Biochemist: The target is the bleomycin resistance protein from Pseudomonadota: MTDFARSIPVMPSPDIGESRDFYRDRLGFEVIGPEMDDYLIVRRGEIEIHFWKSDDRKLPEVTSCYIRGGEVPALHAEFSARAVERLSPFTVRPWNMKEFYIHDPHGNLLRFGCAPEEIEGQA

The starting minibinder is: LRRALEKLLRVFRENGVDLRITDETDTSVTMALPNGKAFVEIAERGGKILVYIGVNGRLYYFEMNNEDEFDEWLRSEELRELLRQLYRVSR

Structural biologist: All structures and binding effects here are computational predictions, not experimental measurements.

Biochemist: Would F39Y tighten or loosen the predicted grip on the target?

Structural biologist: Loosen it. The binder's Phe39, on strand 3, rests against the target's Arg93, Pro94, Trp95 and Tyr101. With tyrosine, no reliable bound arrangement emerges. The added hydroxyl may be hard to accommodate in this largely nonpolar patch, but there are no new contacts to check that against.

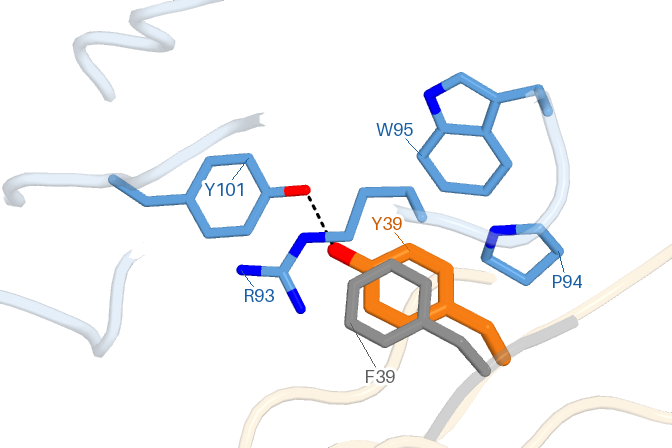
F39Y, with the old side chain in gray, the new one in orange, and target residues Arg93, Pro94, Trp95 and Tyr101 in blue. Dashes in these pictures mark polar contacts in a single prediction; the description keeps to bonds found in a majority of the models.

Biochemist: Judge the R45A design: does predicted binding drop?

Structural biologist: No, it holds steady. Arg45, on binder strand 3, hydrogen-bonds to the target backbone at Val84 and Leu87, while alanine makes no lasting contact. Those bonds may gain little over bonds to water. The starting design remains the parent sequence.

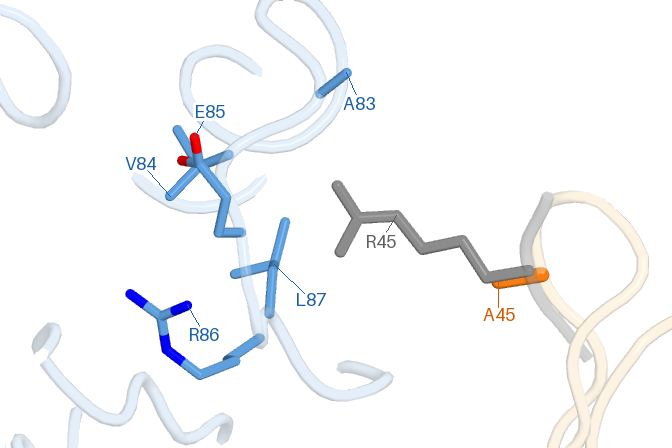
R45A beside the target stretch from Ala83 to Leu87.

Biochemist: Give me a verdict on E41D: tighter, looser or the same?

Structural biologist: Much tighter, by prediction. On binder strand 3, both acids touch the target's Pro89 and form a salt bridge with its Arg93. Aspartate gives up glutamate's hydrogen bond to target Thr91, which now bonds to binder Asp23. Binder Thr30 trades its own bond to Thr91 for packing against that residue and Pro89, while binder Phe39 and Ala43 lose touch with target Pro94 and Pro89, respectively. My inference is that the shorter acid keeps the charge pair while letting the sheet sit more comfortably. E41D joins the parent sequence.

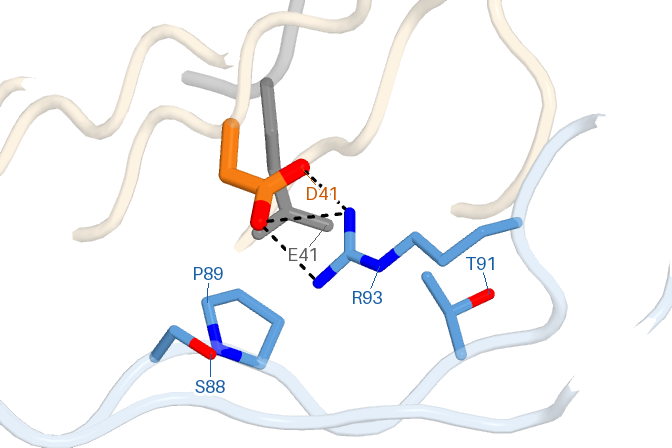
E41D with target residues Ser88, Pro89, Thr91 and Arg93.

Biochemist: I'm deciding whether to order L59V. Should it bind better or worse than the parent sequence?

Structural biologist: Better; predicted binding improves. Leu59, on binder strand 5, lies against the target's Tyr101, His103 and Leu109. Valine keeps those partners and adds a hydrogen bond from its backbone to His103. Being shorter and well suited to strands, it may let the main chain approach more closely. L59V is carried forward with E41D.

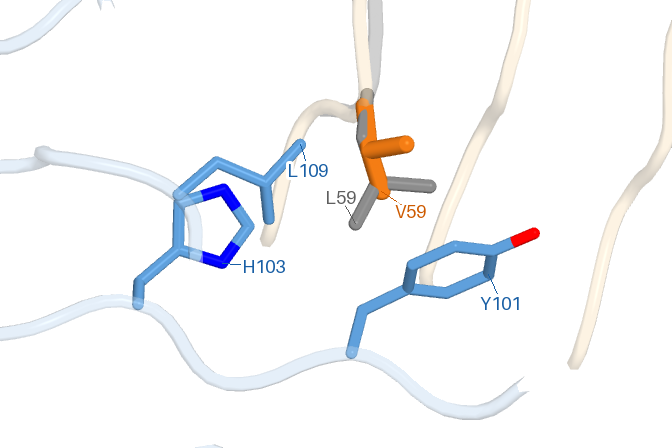
L59V with target residues Tyr101, His103 and Leu109.

Biochemist: Does Y61Q represent an improvement?

Structural biologist: No, a predicted regression. The binder's Tyr61, also on strand 5, leans on the target's Arg86 and His103. Glutamine keeps only the Arg86 contact, which suggests that the broad ring helps by spanning both.

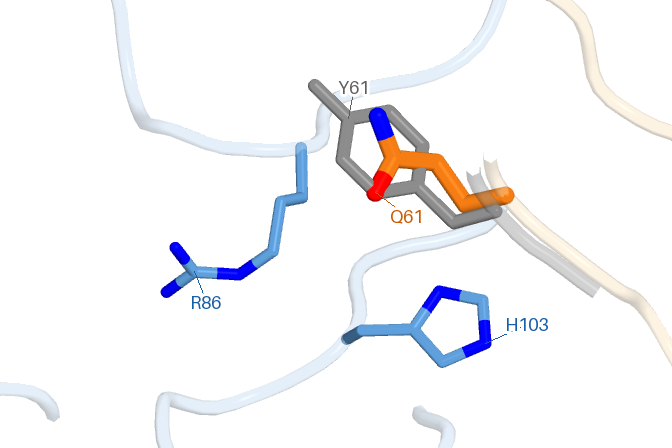
Y61Q with target residues Arg86 and His103.

Biochemist: Would T30S tighten or loosen the modelled grip?

Structural biologist: Neither, likely. Thr30, on binder strand 2, sits against the target's Pro89 and Thr91. Serine, lacking the methyl group, only grazes those residues and Arg93, while binder Asp23 picks up packing against Thr91. That may compensate, or the methyl may simply contribute little. The parent sequence keeps threonine.

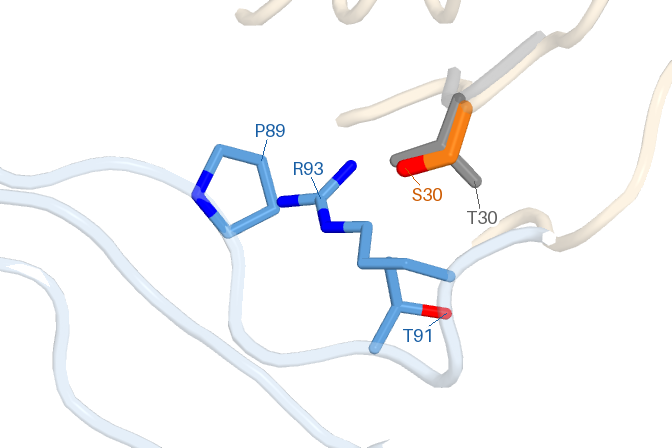
T30S with target residues Pro89, Thr91 and Arg93.

Biochemist: Judge F39S: does binding to the target drop?

Structural biologist: Yes, it is predicted to drop sharply. In the parent sequence, Phe39 contacts the target's Arg93, Trp95 and Tyr101. Serine hydrogen-bonds to Arg93 and touches Pro94 and Trp95, but no longer reaches Tyr101. Packing is also lost between binder Thr30 and target Pro89, and between binder Val59 and target His103. Taken with the tyrosine result, this suggests a need for a side chain both large and nonpolar.

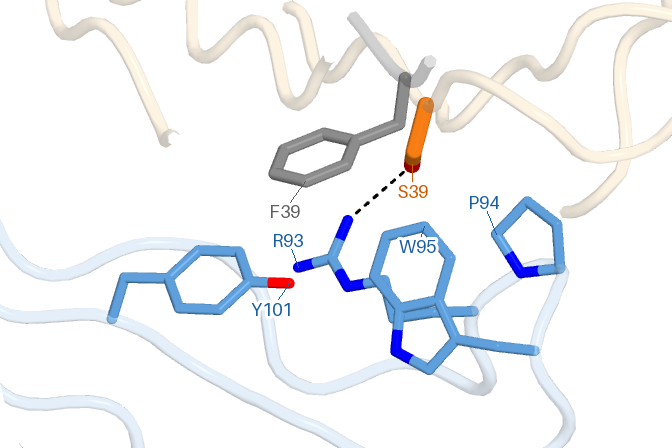
F39S with target residues Arg93, Pro94, Trp95 and Tyr101.

Biochemist: Your verdict on Y61S: tighter, looser or the same?

Structural biologist: Looser, in the prediction. Serine hydrogen-bonds to the target's His103 but gives up the ring's packing against that residue and Arg86. Binder Val59 also stops packing against His103, although binder Tyr52 gains contact with Arg86. The new bond apparently cannot replace the surface that tyrosine covers.

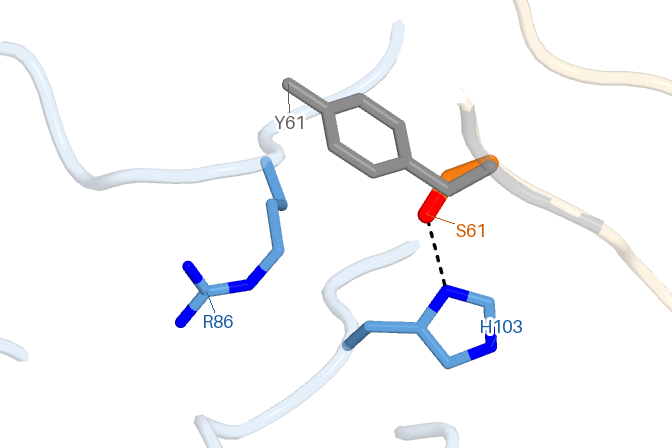
Y61S with target residues Arg86 and His103.

Biochemist: If I order V59D, should I expect better or worse binding than the parent sequence?

Structural biologist: Expect far worse. The binder's Val59 nestles among the target's Tyr101, His103 and Leu109. Aspartate retains only Leu109 and loses the backbone bond to His103, though it forms a salt bridge with target Arg111. Binder Tyr52 also shifts from target Pro89 toward Tyr101 and His103. Placing a charge on this mostly nonpolar surface probably costs more than the salt bridge returns.

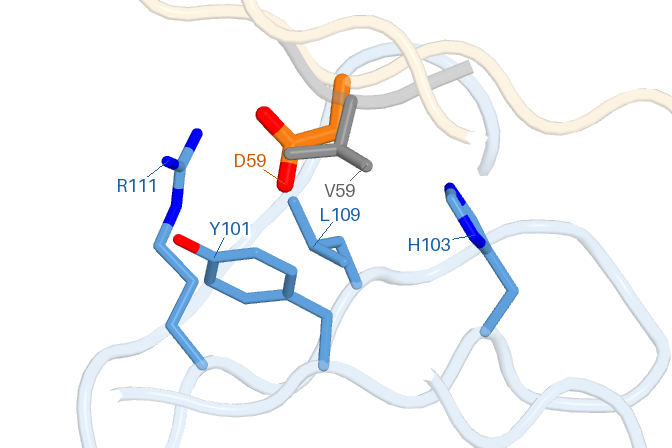
V59D with target residues Tyr101, His103, Leu109 and Arg111.

Biochemist: Is the R3H substitution an improvement?

Structural biologist: No; computed binding is neither better nor worse. Position 3 is on the binder's first helix, where neither arginine nor histidine keeps any contact with the target. The substitution is left behind.

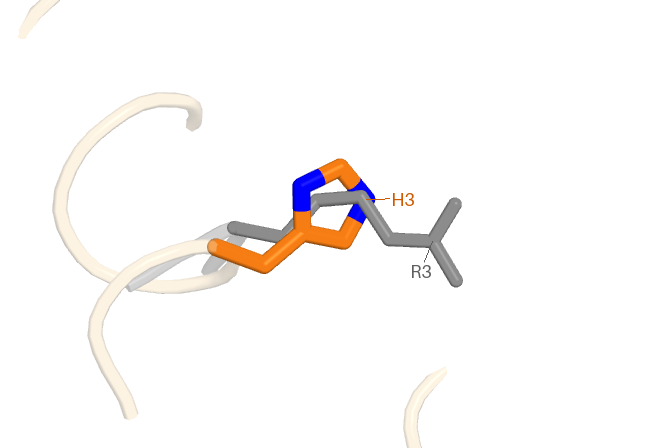
R3H, with no target residue close enough to be drawn.

Biochemist: Would D41N tighten or loosen the grip?

Structural biologist: Loosen it greatly, by prediction. The binder's Asp41 touches target Pro89 and pairs with target Arg93, whereas the asparagine design cannot be placed on the target with confidence. Asparagine is nearly the same size but neutral, so the negative charge is probably what matters.

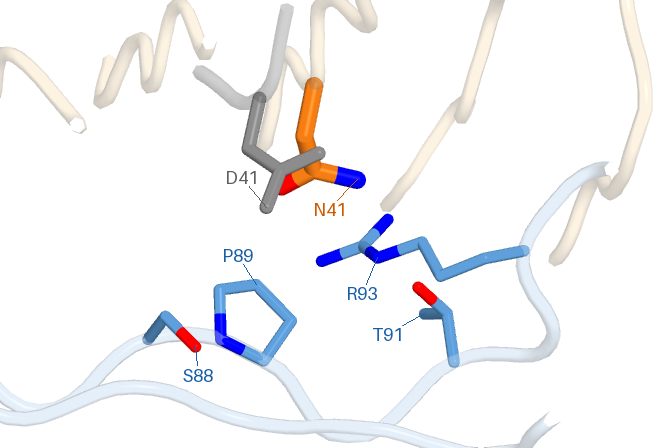
D41N with target residues Ser88, Pro89, Thr91 and Arg93.

Biochemist: How do you judge Y61T: does predicted binding drop?

Structural biologist: Yes, it drops. Threonine still touches the target's Arg86, and it hydrogen-bonds to target His103 where tyrosine lies against it. Glutamine, serine and threonine all lose that packing with His103, so the aromatic ring seems more useful here than a smaller polar group.

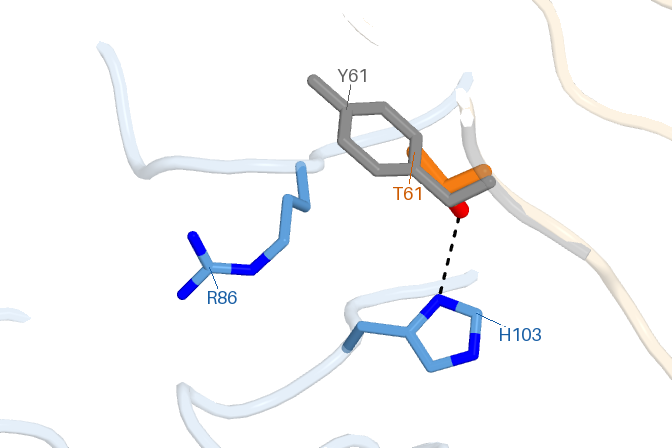
Y61T with target residues Arg86 and His103.

Biochemist: Tighter, looser or the same for A32G?

Structural biologist: Looser, as modelled. Ala32, on binder strand 2, only brushes the target's Pro94. Glycine has no persistent contact, and binder Tyr52 gains one with target Arg86. These small changes don't explain the result well; glycine's flexibility may make the strand less stable.

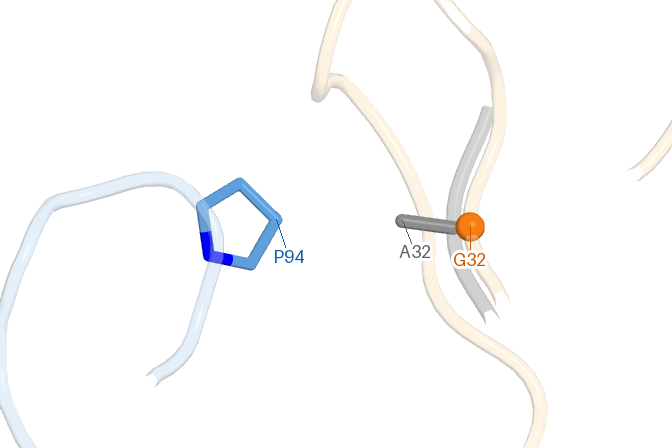
A32G with target residue Pro94.

Biochemist: I'm considering G36K. Would it bind better or worse than the parent sequence?

Structural biologist: Worse; predicted binding falls. Gly36 sits in a binder loop, just within reach of the target's Pro94 and Trp95. Lysine settles against Pro94, and so does binder Phe39, so the contacts offer no clear reason for the loss. The loop may need a backbone shape that glycine adopts more easily.

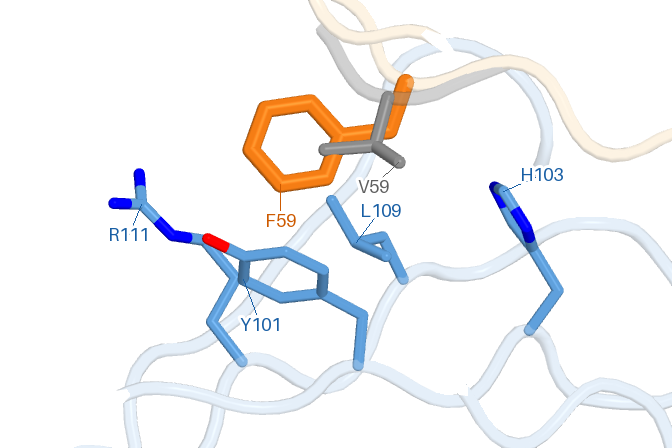
V59F with target residues Tyr101, His103, Leu109 and Arg111.

Biochemist: Before moving on from G36K, take V59F, the design that precedes it on the same parent sequence. Is that an improvement?

Structural biologist: No, a predicted regression. Phenylalanine contacts the target's Tyr101, Leu109 and Arg111, but loses valine's packing and backbone bond with His103. Binder Tyr52 also moves off target Leu87 and Pro89 toward Arg86. The ring may be too bulky for the strands to stay seated as before. Neither V59F nor G36K is kept.

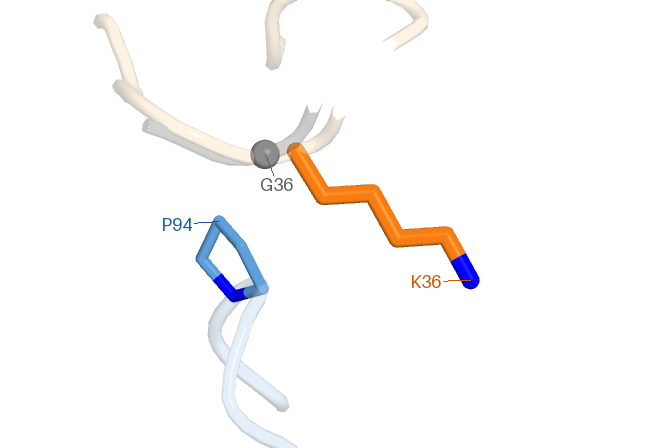
G36K with target residue Pro94.

Biochemist: Would D41P tighten or loosen the hold on the target?

Structural biologist: It is predicted to loosen it a great deal. Proline keeps aspartate's contact with target Pro89 but cannot form the salt bridge to Arg93, and binder Phe39 comes away from target Trp95. New hydrogen bonds, from binder Thr30 to target Thr91 and from binder Tyr52 to the target's Ser88 backbone, do not make up for it. As with asparagine, the missing charge is the likely cause, and proline may also distort the strand.

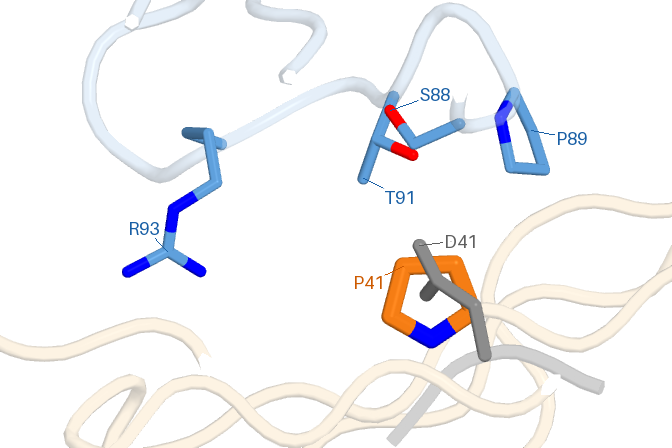
D41P with target residues Ser88, Pro89, Thr91 and Arg93.

Biochemist: Judge the Y52W design: does predicted binding drop?

Structural biologist: No, it climbs. Tyr52, on binder strand 4, lies along the target loop at Leu87, Ser88 and Pro89, and hydrogen-bonds to the Leu87 backbone. Tryptophan loses that bond and covers the same residues. No new partner accounts for the gain, but the larger ring may fit the loop more fully. Y52W enters the parent sequence.

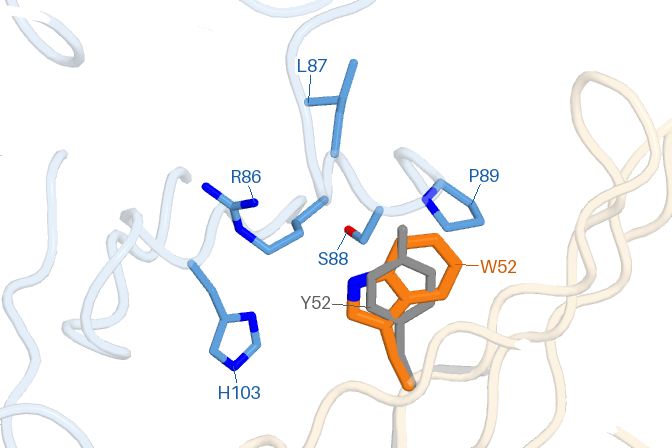
Y52W with target residues Arg86, Leu87, Ser88, Pro89 and His103.

Biochemist: What is the verdict on R80K: tighter, looser or the same?

Structural biologist: About the same, by prediction. This substitution preserves the positive charge on binder helix 3, and neither side chain engages the target consistently. Arginine stays.

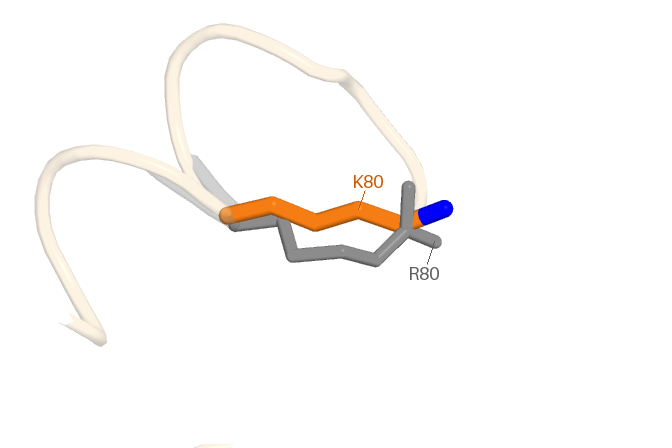
R80K, with no target residue near enough to be shown.

Biochemist: Suppose I order V59F on the parent sequence that now carries Trp52. Better or worse?

Structural biologist: Worse; computed binding drops. This time phenylalanine keeps the backbone bond to target His103 and touches the target's Trp95, Tyr101, Leu109 and Arg111, but it again loses valine's packing against His103. Hydrogen bonds also disappear between the binder's Gly57 backbone and target Arg111, and between binder Arg58 and the target's Glu61 backbone. In both settings, the extra bulk seems to unsettle neighbouring contacts.

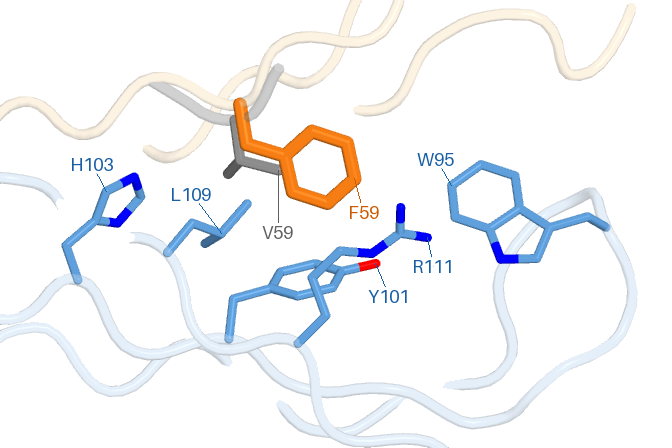
V59F with target residues Trp95, Tyr101, His103, Leu109 and Arg111.

Biochemist: Which design comes out best overall?

Structural biologist: The one combining E41D, L59V and Y52W. It is predicted to bind far better than the start, and its interface is modelled with confidence. Its sequence is: LRRALEKLLRVFRENGVDLRITDETDTSVTMALPNGKAFVDIAERGGKILVWIGVNGRVYYFEMNNEDEFDEWLRSEELRELLRQLYRVSR

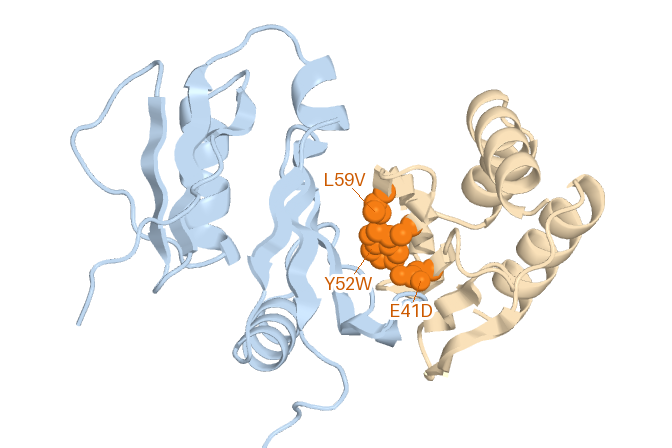
The whole final complex, with the target in pale blue, the binder in pale orange and the side chains that differ from the start as orange spheres.

Biochemist: So what does this target want from a binder?

Structural biologist: The predictions favor a sheet that presents a well-placed acid among nonpolar and aromatic side chains. At binder position 41, they favor aspartate paired with target Arg93; the longer glutamate does much less well, as do uncharged asparagine and proline. Position 39 prefers phenylalanine against the target's Arg93, Trp95 and Tyr101. Position 59 prefers compact, nonpolar valine against the target's Tyr101, His103 and Leu109, with its backbone bonded to His103. Tryptophan at 52 covers the target loop from Leu87 to Pro89, and tyrosine at 61 spans target Arg86 and His103.

On the binder, the predictions argue against hydroxyl-bearing side chains at 39, an acid or a bulky ring at 59, smaller polar residues at 61, glycine at 32 and lysine at 36. They are indifferent to the substitutions tried at 3, 30, 45 and 80. At 39, 59 and 61, they favor keeping well-fitted packing over trading it for a new side-chain hydrogen bond or salt bridge.